User: Which surface of the flagellar biosynthesis protein FlgN from Aeromonadales does this minibinder cover?

Target: MSLAALLTQQKSQLELLLEITQQELELIVKRQALDLPALAERKQTLLINIQNTDAELASHEERERLTTDFQPQVDSLRQLVTTCQEQSAVAEQLLEQSLNGVRQLANILSRLHERQSMTYDQKGHTKGINKGSGFKV

Starting binder: QEKNLFKIYLKFFRFFLKKLKKLVPFIKRNSSGGGSGSEEEEELIIIALYALYQLVFRLLLFQLSRVLRRPYYIFYEEEEKKKKKN

A model of the two together, with the target as the first chain:
């Protein structure tokens, strides 16, 4: 393939990756977590294709033109990756907020359950205040 | 070296994808077929696995960013190797 065609292919693949990242954010906000794995599958396929296209760019006979004639196109690809990184960080924060919210509710329900199951001497200063181990308690 | 890290992260990414793909049909089958009390727990498991998956994805994007910056340095790195080789 020509260098120009490879750059166009890579741009289209990164644009699709960005679109998927945006769809992930929407699913997280809408609390439609069961639909997230389908997007993960599409991301896997894209990442493989992106890696293969990058390998073709890096081994191309005219690859030195990437720093001359095609520098603007390479810069556009770099910007797309940067945008994907920024949106992925937001998605990660939203996922962590969802996990924290459920953990807080589980902790509240656990404390209520203990009070209802027995009138216990909770002031007994038992050793070992066990920290809940995050979301997977 | 960077290629090795990317392949390692891609392997973990594929591993988590396999886990997610097995889990979703199981959760949908159980939630529609019966257990009303377990649906929140199953969704919770998906969210937790996807959070781990997003962490691996962030590492893959970091490696991709480094790889994309590399094409314009290729001939410079070869010149440095020549100098060291004598």
């Amino acid at each position: 393939m020509s260098l120009a065609a490879l750059l166009t292919q890579q741009k289209s693949q990164l644009e699709l990756l960005l679109e998927i990242t945006q769809q992930e954010l929407e699913l997280i906000v809408k609390r439609q977590a069961l639909d997230l794995p389908a997007l993960a599958e599409r991301k896997q396929t894209l990442l493989i294709n992106i890696q293969n296209t990058d390998a073709e760019l890096a081994s191309h006979e005219e690859r030195e033109r990437l720093t001359t004639d095609f520098q603007p196109q390479v810069d556009s690809l770099r910007q797309l990756v940067t945008t994907c990184q920024e949106q992925s960080a937001v998605a990660e924060q939203l996922l962590e907020q969802s996990l924290n919210g459920v953990r807080q509710l589980a902790n509240i329900l656990s404390r209520l359950h203990e009070r209802q199951s027995m009138t216990y001497d909770q002031k007994g200063h038992t050793k070992g205040i066990n920290k809940g181990s995050g979301f997977k308690v | 070296q960077e290629k090795n890290l990317f392949k390692i992260y891609l392997k973990f990414f594929r591993f988590f994808l396999k886990k997610l793909k097995k889990l979703v049909p199981f959760i949908k089958r159980n939630s529609s077929g019966g257990g009303s009390g377990s649906e929140e727990e199953e969704e919770l498991i998906i969210i937790a696995l996807y959070a781990l998956y997003q962490l691996v994805f962030r590492l893959l994007l970091f490696q991709l960013s480094r790889v994309l910056r590399r094409p314009y340095y290729i001939f410079y790195e070869e010149e440095e190797k020549k100098k060291k080789k004598n």

Expert: It covers a long, mostly helical face. The binder's first helix follows the target from L34 to Q51, while its second crosses nonpolar residues such as the target's L47, V81 and L95, with the charged E24, D54 and E92 nearby. All structures and outcomes here are computed, not measured, and the comparisons judge the modelled interface.

User: What happens if the binder takes the mutations F6Q, I74M and E78Q?

Expert: That variant comes out behind the starting design in the prediction. F6 rests against the target's Q51, whereas the other two positions contribute little contact. Losing the ring may matter, but the variant has no reliable placement to show it.

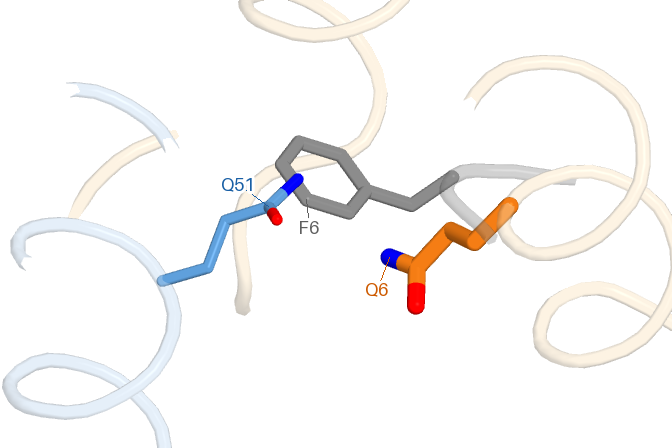
F6Q beside the target's Q51, with old side chains gray, new ones orange and target residues blue. In every panel, a dashed line is a polar contact in that particular model; some don't hold up in repeat predictions, and the text doesn't count them.

User: What about Y50E, L61Y and L68F?

Expert: They fall far behind, with no dependable pose. In the current lead, still the starting design, Y50 hydrogen-bonds to the target's E24, and the leucines sit against its C84 and L77, among others. Glutamate could repel E24, and the larger rings could crowd their sites.

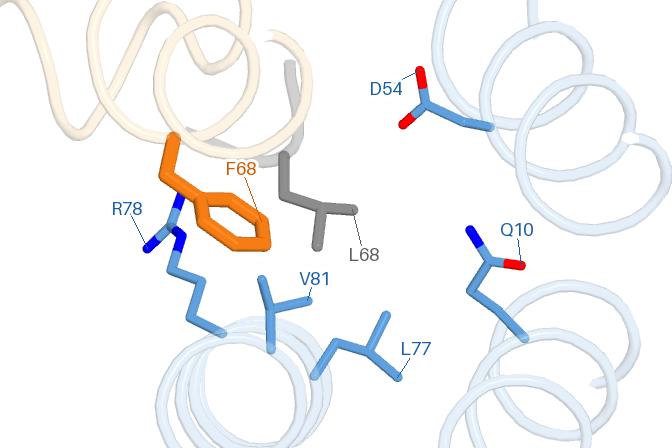
L68F overlaid on the earlier pose, near the target's L77, R78 and V81.

User: And F6W, F13W and L64Y?

Expert: The prediction puts them about level with the current lead. Both tryptophans keep the phenylalanines' partners, and Y64 adds hydrogen bonds to the target's Q10 and D54. The binder's Q54 loses its bond to the target's S88, however, so gains and losses may cancel.

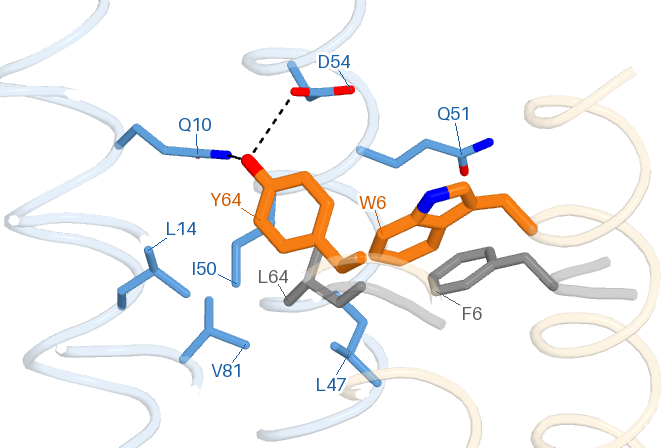
L64Y and F6W with the target's Q10, I50, Q51 and D54.

User: How do F6T, L44Y, I46N and A51G fare?

Expert: This variant ends up behind, and its position on the target is uncertain. The original L44 touches the target's V102, and I46 its A33 and L34. Asparagine suits that nonpolar patch poorly and glycine can loosen a helix, though neither cause is isolated.

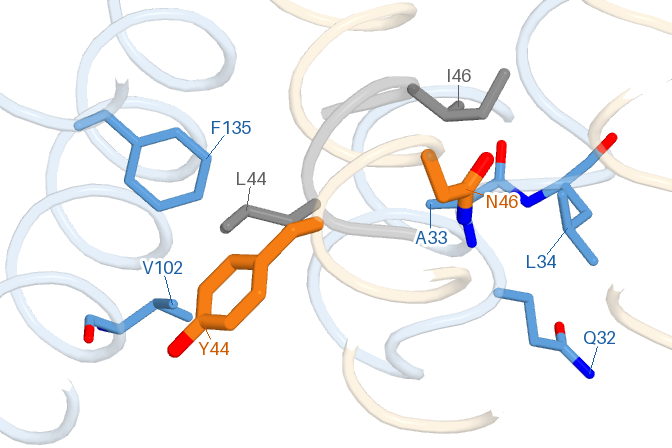
L44Y and I46N superposed on the earlier pose, by the target's A33, L34 and V102.

User: Suppose we make Y50R, L60F, V67A and Y72Q.

Expert: The result trails by a wide margin, without a trustworthy pose. Arginine could in principle pair with the target's E24, but it lacks the ring that Y50 lays against the target's L36 and A40. The other mutations, including the removal of Y72 from beside the target's R78, may also contribute.

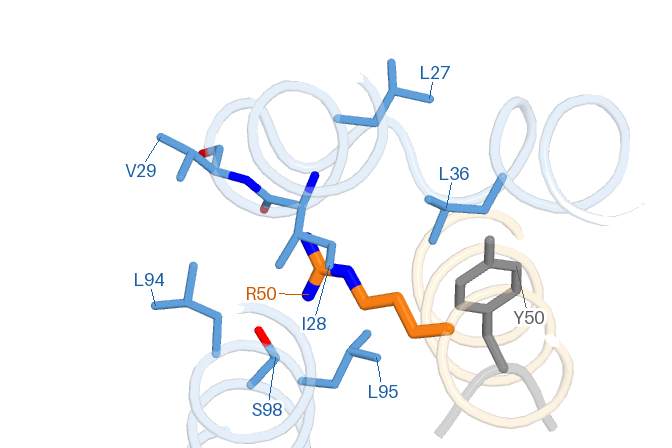
Y50R overlaid on the earlier pose, near the target's L27, L36 and L95.

User: What do I27T, Y50I and F57W do?

Expert: They come out behind, and no placement is convincing. Isoleucine cannot supply Y50's hydrogen bond, threonine offers the target's L34 less nonpolar surface, and tryptophan may overfill F57's site among the target's L17, K43, L47 and S88. Every replacement of Y50 so far accompanies a setback, always alongside other mutations.

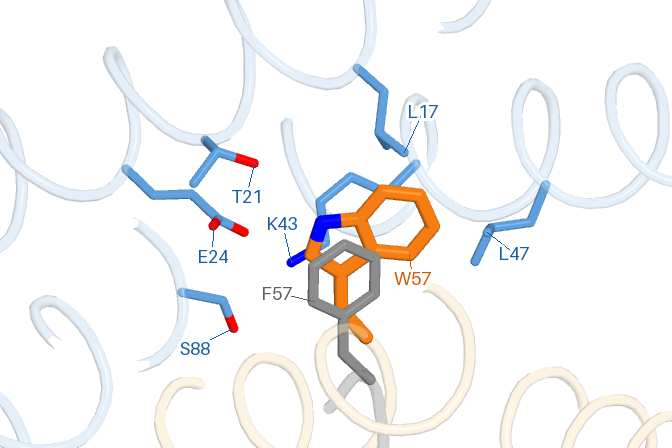
F57W superposed on the earlier pose, among the target's L17, K43, L47 and S88.

User: How about F13L, L44Q and Y72V?

Expert: They roughly tie with the current lead. The pose shifts, L13 keeps only the target's Q44, and V72 leaves the target's R78, while the binder's Q44 still reaches V102 on FlgN. New packing by the binder's L60 on the target's L47 may compensate.

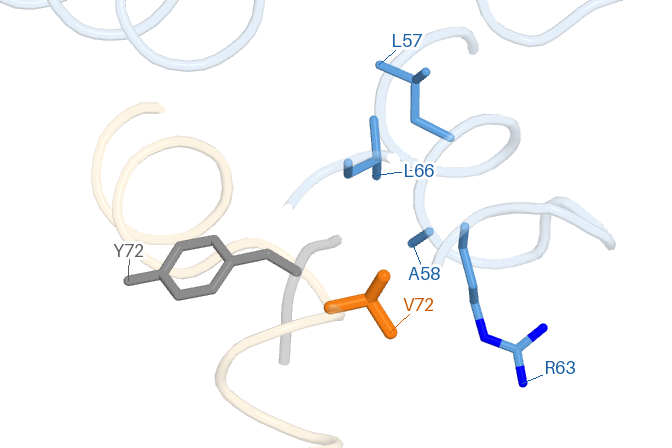
Y72V near the target's A58 and L66, with the old binder laid onto the new pose.

User: And A48S, Y53R, Q54F and F62M?

Expert: The prediction places this variant behind and cannot settle on its pose. The original Y53 and Q54 hydrogen-bond to the target's A40 backbone and its K43 and S88, respectively. Phenylalanine cannot make such bonds, and arginine brings a like charge near K43, but the cause is unresolved.

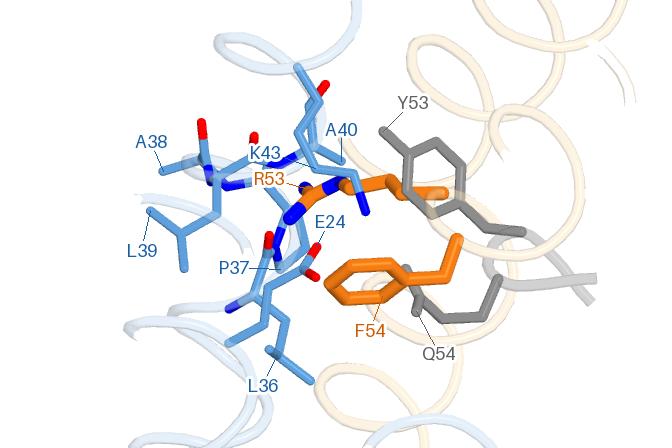
Q54F and Y53R overlaid on the earlier pose, near the target's E24, A40 and K43.

User: What comes of K3D, F13L, K28R and Q54L?

Expert: This variant comes out far ahead and becomes the current lead, so all four mutations carry forward. R28 keeps lysine's contact with the target's L34 and adds a salt bridge to its D35. L54 trades hydrogen bonds for packing on the target's A91 and E92, while D3 and L13 only graze FlgN. An added charge pair and a helix-friendly nonpolar side chain are plausible reasons, though no mutation is tested alone.

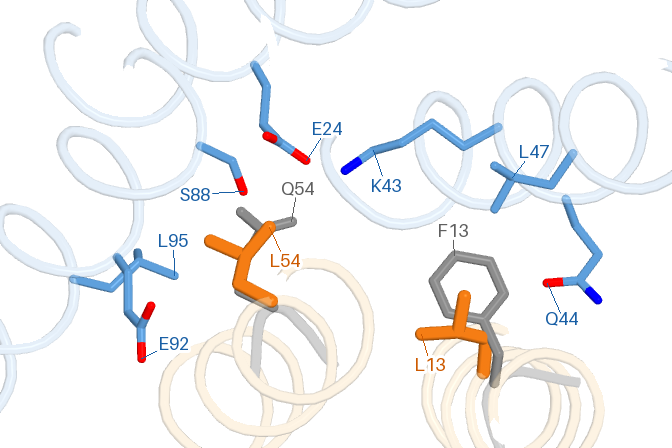
Q54L and F13L with the target's K43, Q44, L47, S88 and E92.

User: From there, what about R14N, F57N and S65T?

Expert: They drop far behind. Small, polar N57 only brushes the target's K43 and S88, giving up the phenylalanine's contacts with its L17 and L47, and the pose shifts. T65 gains a hydrogen bond to the target's Q85, but that apparently cannot offset the lost packing.

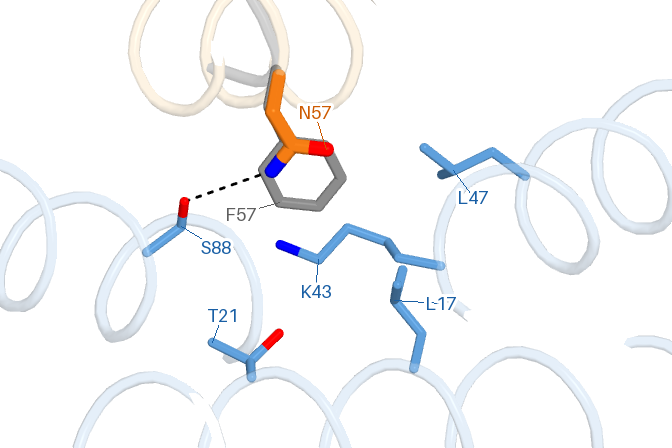
F57N among the target's L17, K43, L47 and S88.

User: How do K7S, L68D and Y72V compare?

Expert: They also land far behind, and none of the new residues holds a steady contact. L68 lies against the target's L77 and R78, where aspartate might seem a partner for the arginine, yet no salt bridge forms. Since Y72V appears in an earlier tie, losing the leucine is the likelier cause.

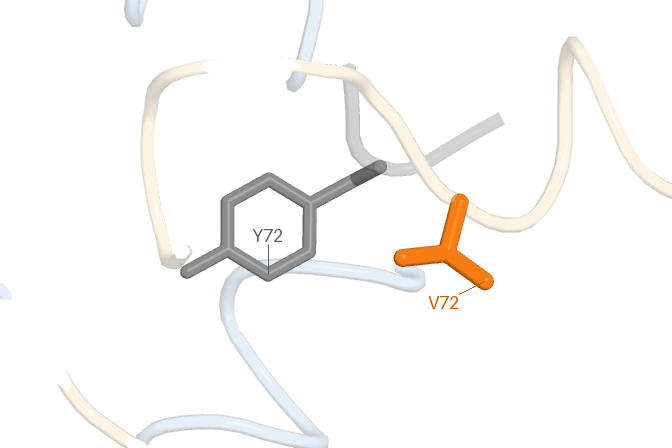
Y72V, with the old binder laid onto the new pose and no target residue close enough to draw.

User: What if we try L44E, F57M and F62W?

Expert: The prediction barely moves. M57 retains the target's K43 and L47, suggesting that a long nonpolar chain can stand in for the ring. E44 loosens contact with the target's L99 and V102 at no evident cost, and W62, like phenylalanine, just skims its Q85.

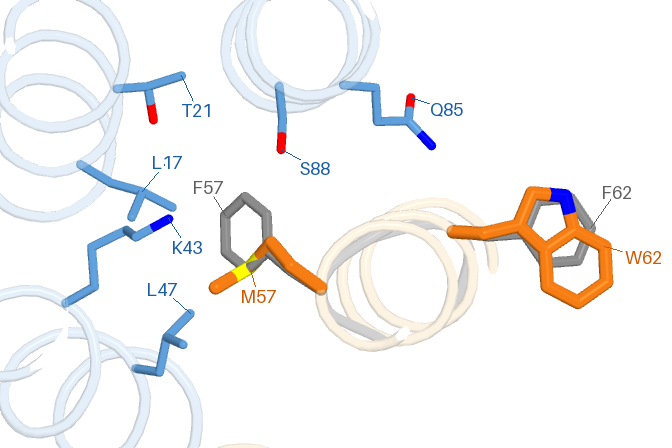
F57M and F62W with the target's K43, L47, Q85 and S88.

User: And L44Y, A48R, L55I and L61Q?

Expert: That set finishes far behind, in a different pose. Q61 hydrogen-bonds to the target's S88 instead of packing on its C84 and Q85, and the other new residues make no lasting contact. A polar group at 61, or bulky arginine where A48 approaches the target's L99, could be responsible.

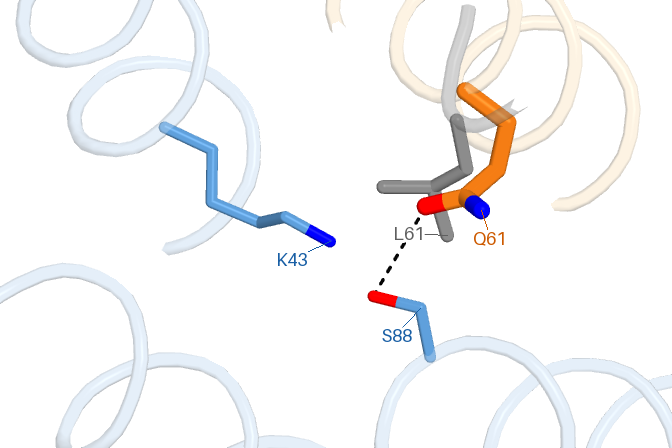
L61Q by the target's K43 and S88, with the old binder laid onto the new pose.

User: Where do K21Y, I27V, I46V and F57G land?

Expert: They are far behind, with no credible placement. Glycine removes the side chain that covers the target's L47, and tyrosine cannot keep K21's salt bridge to its E41. The valines also offer less to the target's A33 and L34, so several losses may add up.

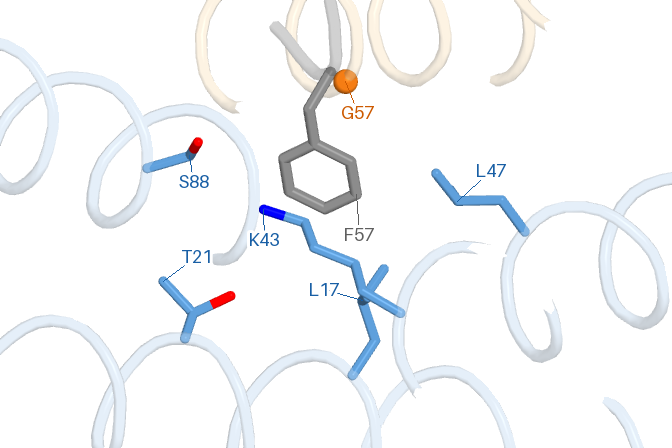
F57G with the target's L17, K43, L47 and S88.

User: What about R14Q, R28K, L55R and Y72V?

Expert: The variant stays about even with the current lead. R55 forms a salt bridge to the target's E92, which leucine hardly reaches, while K28 loses the one to its D35 and V72 loses contact. One charge pair may simply offset the other.

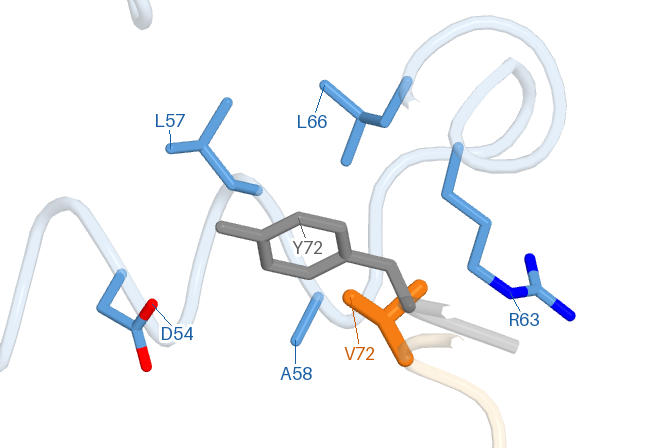
Y72V near the target's L57, A58 and L66.

User: And L55R with V67M and P71R?

Expert: These come out ahead, and all three are kept in the new current lead. R55 again pairs with the target's E92, this time with R28 retained. Where proline makes only glancing contact, R71 forms a salt bridge to the target's D54 and rests on its A58; M67, like valine, scarcely meets D54. The added charge pairs probably help, as may removing a proline from a helix.

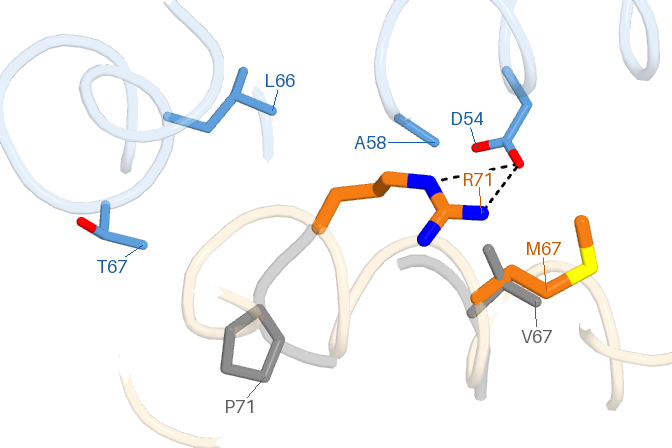
P71R and V67M with the target's D54, A58 and T67.

User: How do F6L, Y72V, E77A and N86D do?

Expert: They neither gain nor lose appreciable ground. L6 still meets the target's Q51, and V72 keeps tyrosine's partners, the target's T67, Q71 and V74, adding a backbone hydrogen bond to T67. Neither ring seems essential, and the other two positions stay clear of FlgN.

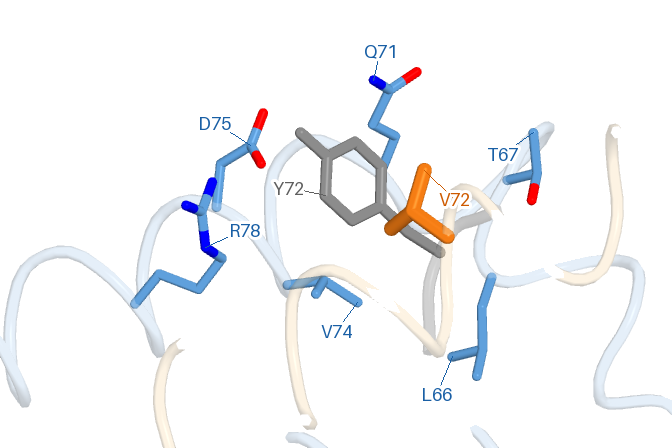
Y72V with the target's T67, Q71 and V74.

User: What about K7R, S31E and R69K?

Expert: Again the prediction is essentially level. K69 lies against the target's R78 just as arginine does, while R7 and E31 only brush its Q51 and L34. These look like tolerant edge positions.

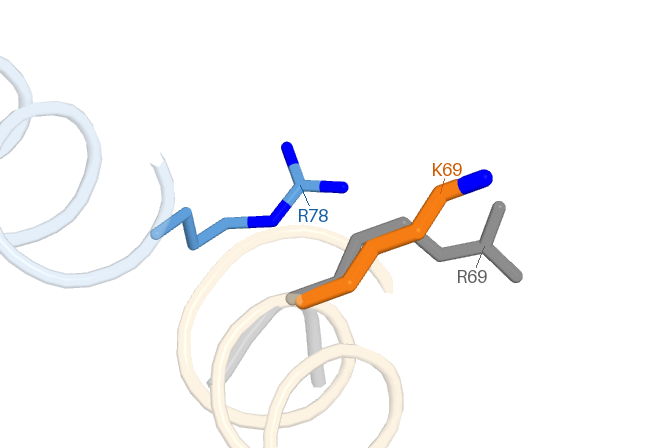
R69K beside the target's R78.

User: And K21R, I47M and L61R?

Expert: This variant comes out far behind. R21 preserves the salt bridge to the target's E41, and M47 loses only its A33. R61 gains a salt bridge to the target's E92 but abandons its V81 and C84, which suggests that an extra charge pair does not repay lost nonpolar packing here.

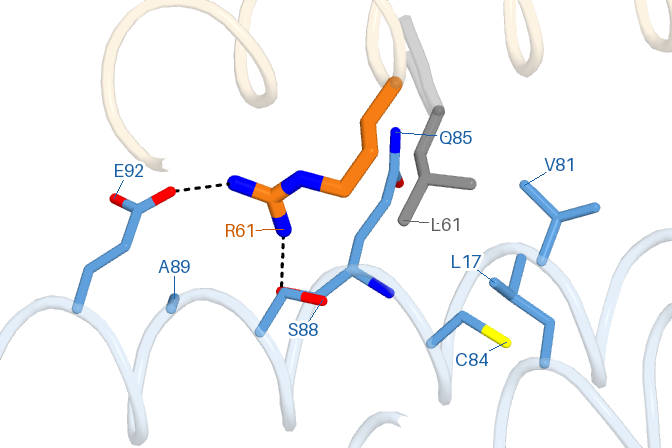
L61R among the target's V81, C84, Q85, S88 and E92.

User: Which design is best overall?

Expert: It is the one carrying K3D, F13L, K28R, Q54L, L55R, V67M and P71R, which comes out far ahead of the start, with a confidently predicted interface.

Final binder: QEDNLFKIYLKFLRFFLKKLKKLVPFIRRNSSGGGSGSEEEEELIIIALYALYLRVFRLLLFQLSRMLRRRYYIFYEEEEKKKKKN

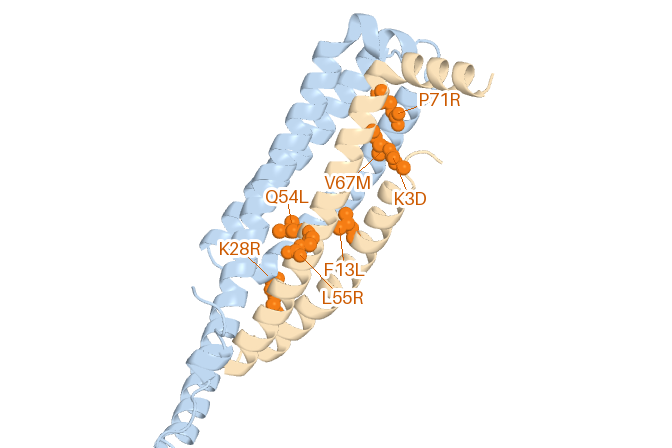
The final complex, with the target pale blue, the binder pale orange and the side chains that differ from the start as orange spheres.

User: So what does this target want from a binder?

Expert: The predictions favor a largely nonpolar core along the second helix, though grouped mutations make each assignment an inference. They favor tyrosine at binder position 50, bonded to the target's E24, and phenylalanine or methionine at 57, over its L47. Leucine suits 54 by the target's A91, 61 on its V81 and C84, and 68 on its L77.

Around that core they favor positive charges facing the target's acids: K21 for E41, R28 for D35, R55 and R58 for E92, and R71 for D54. Binder positions 13 and 72 appear flexible. Avoid replacing Y50, putting small or polar residues at 57, or exchanging the leucines at 61 and 68 for polar, charged or aromatic side chains, even when a new hydrogen bond or salt bridge is within reach.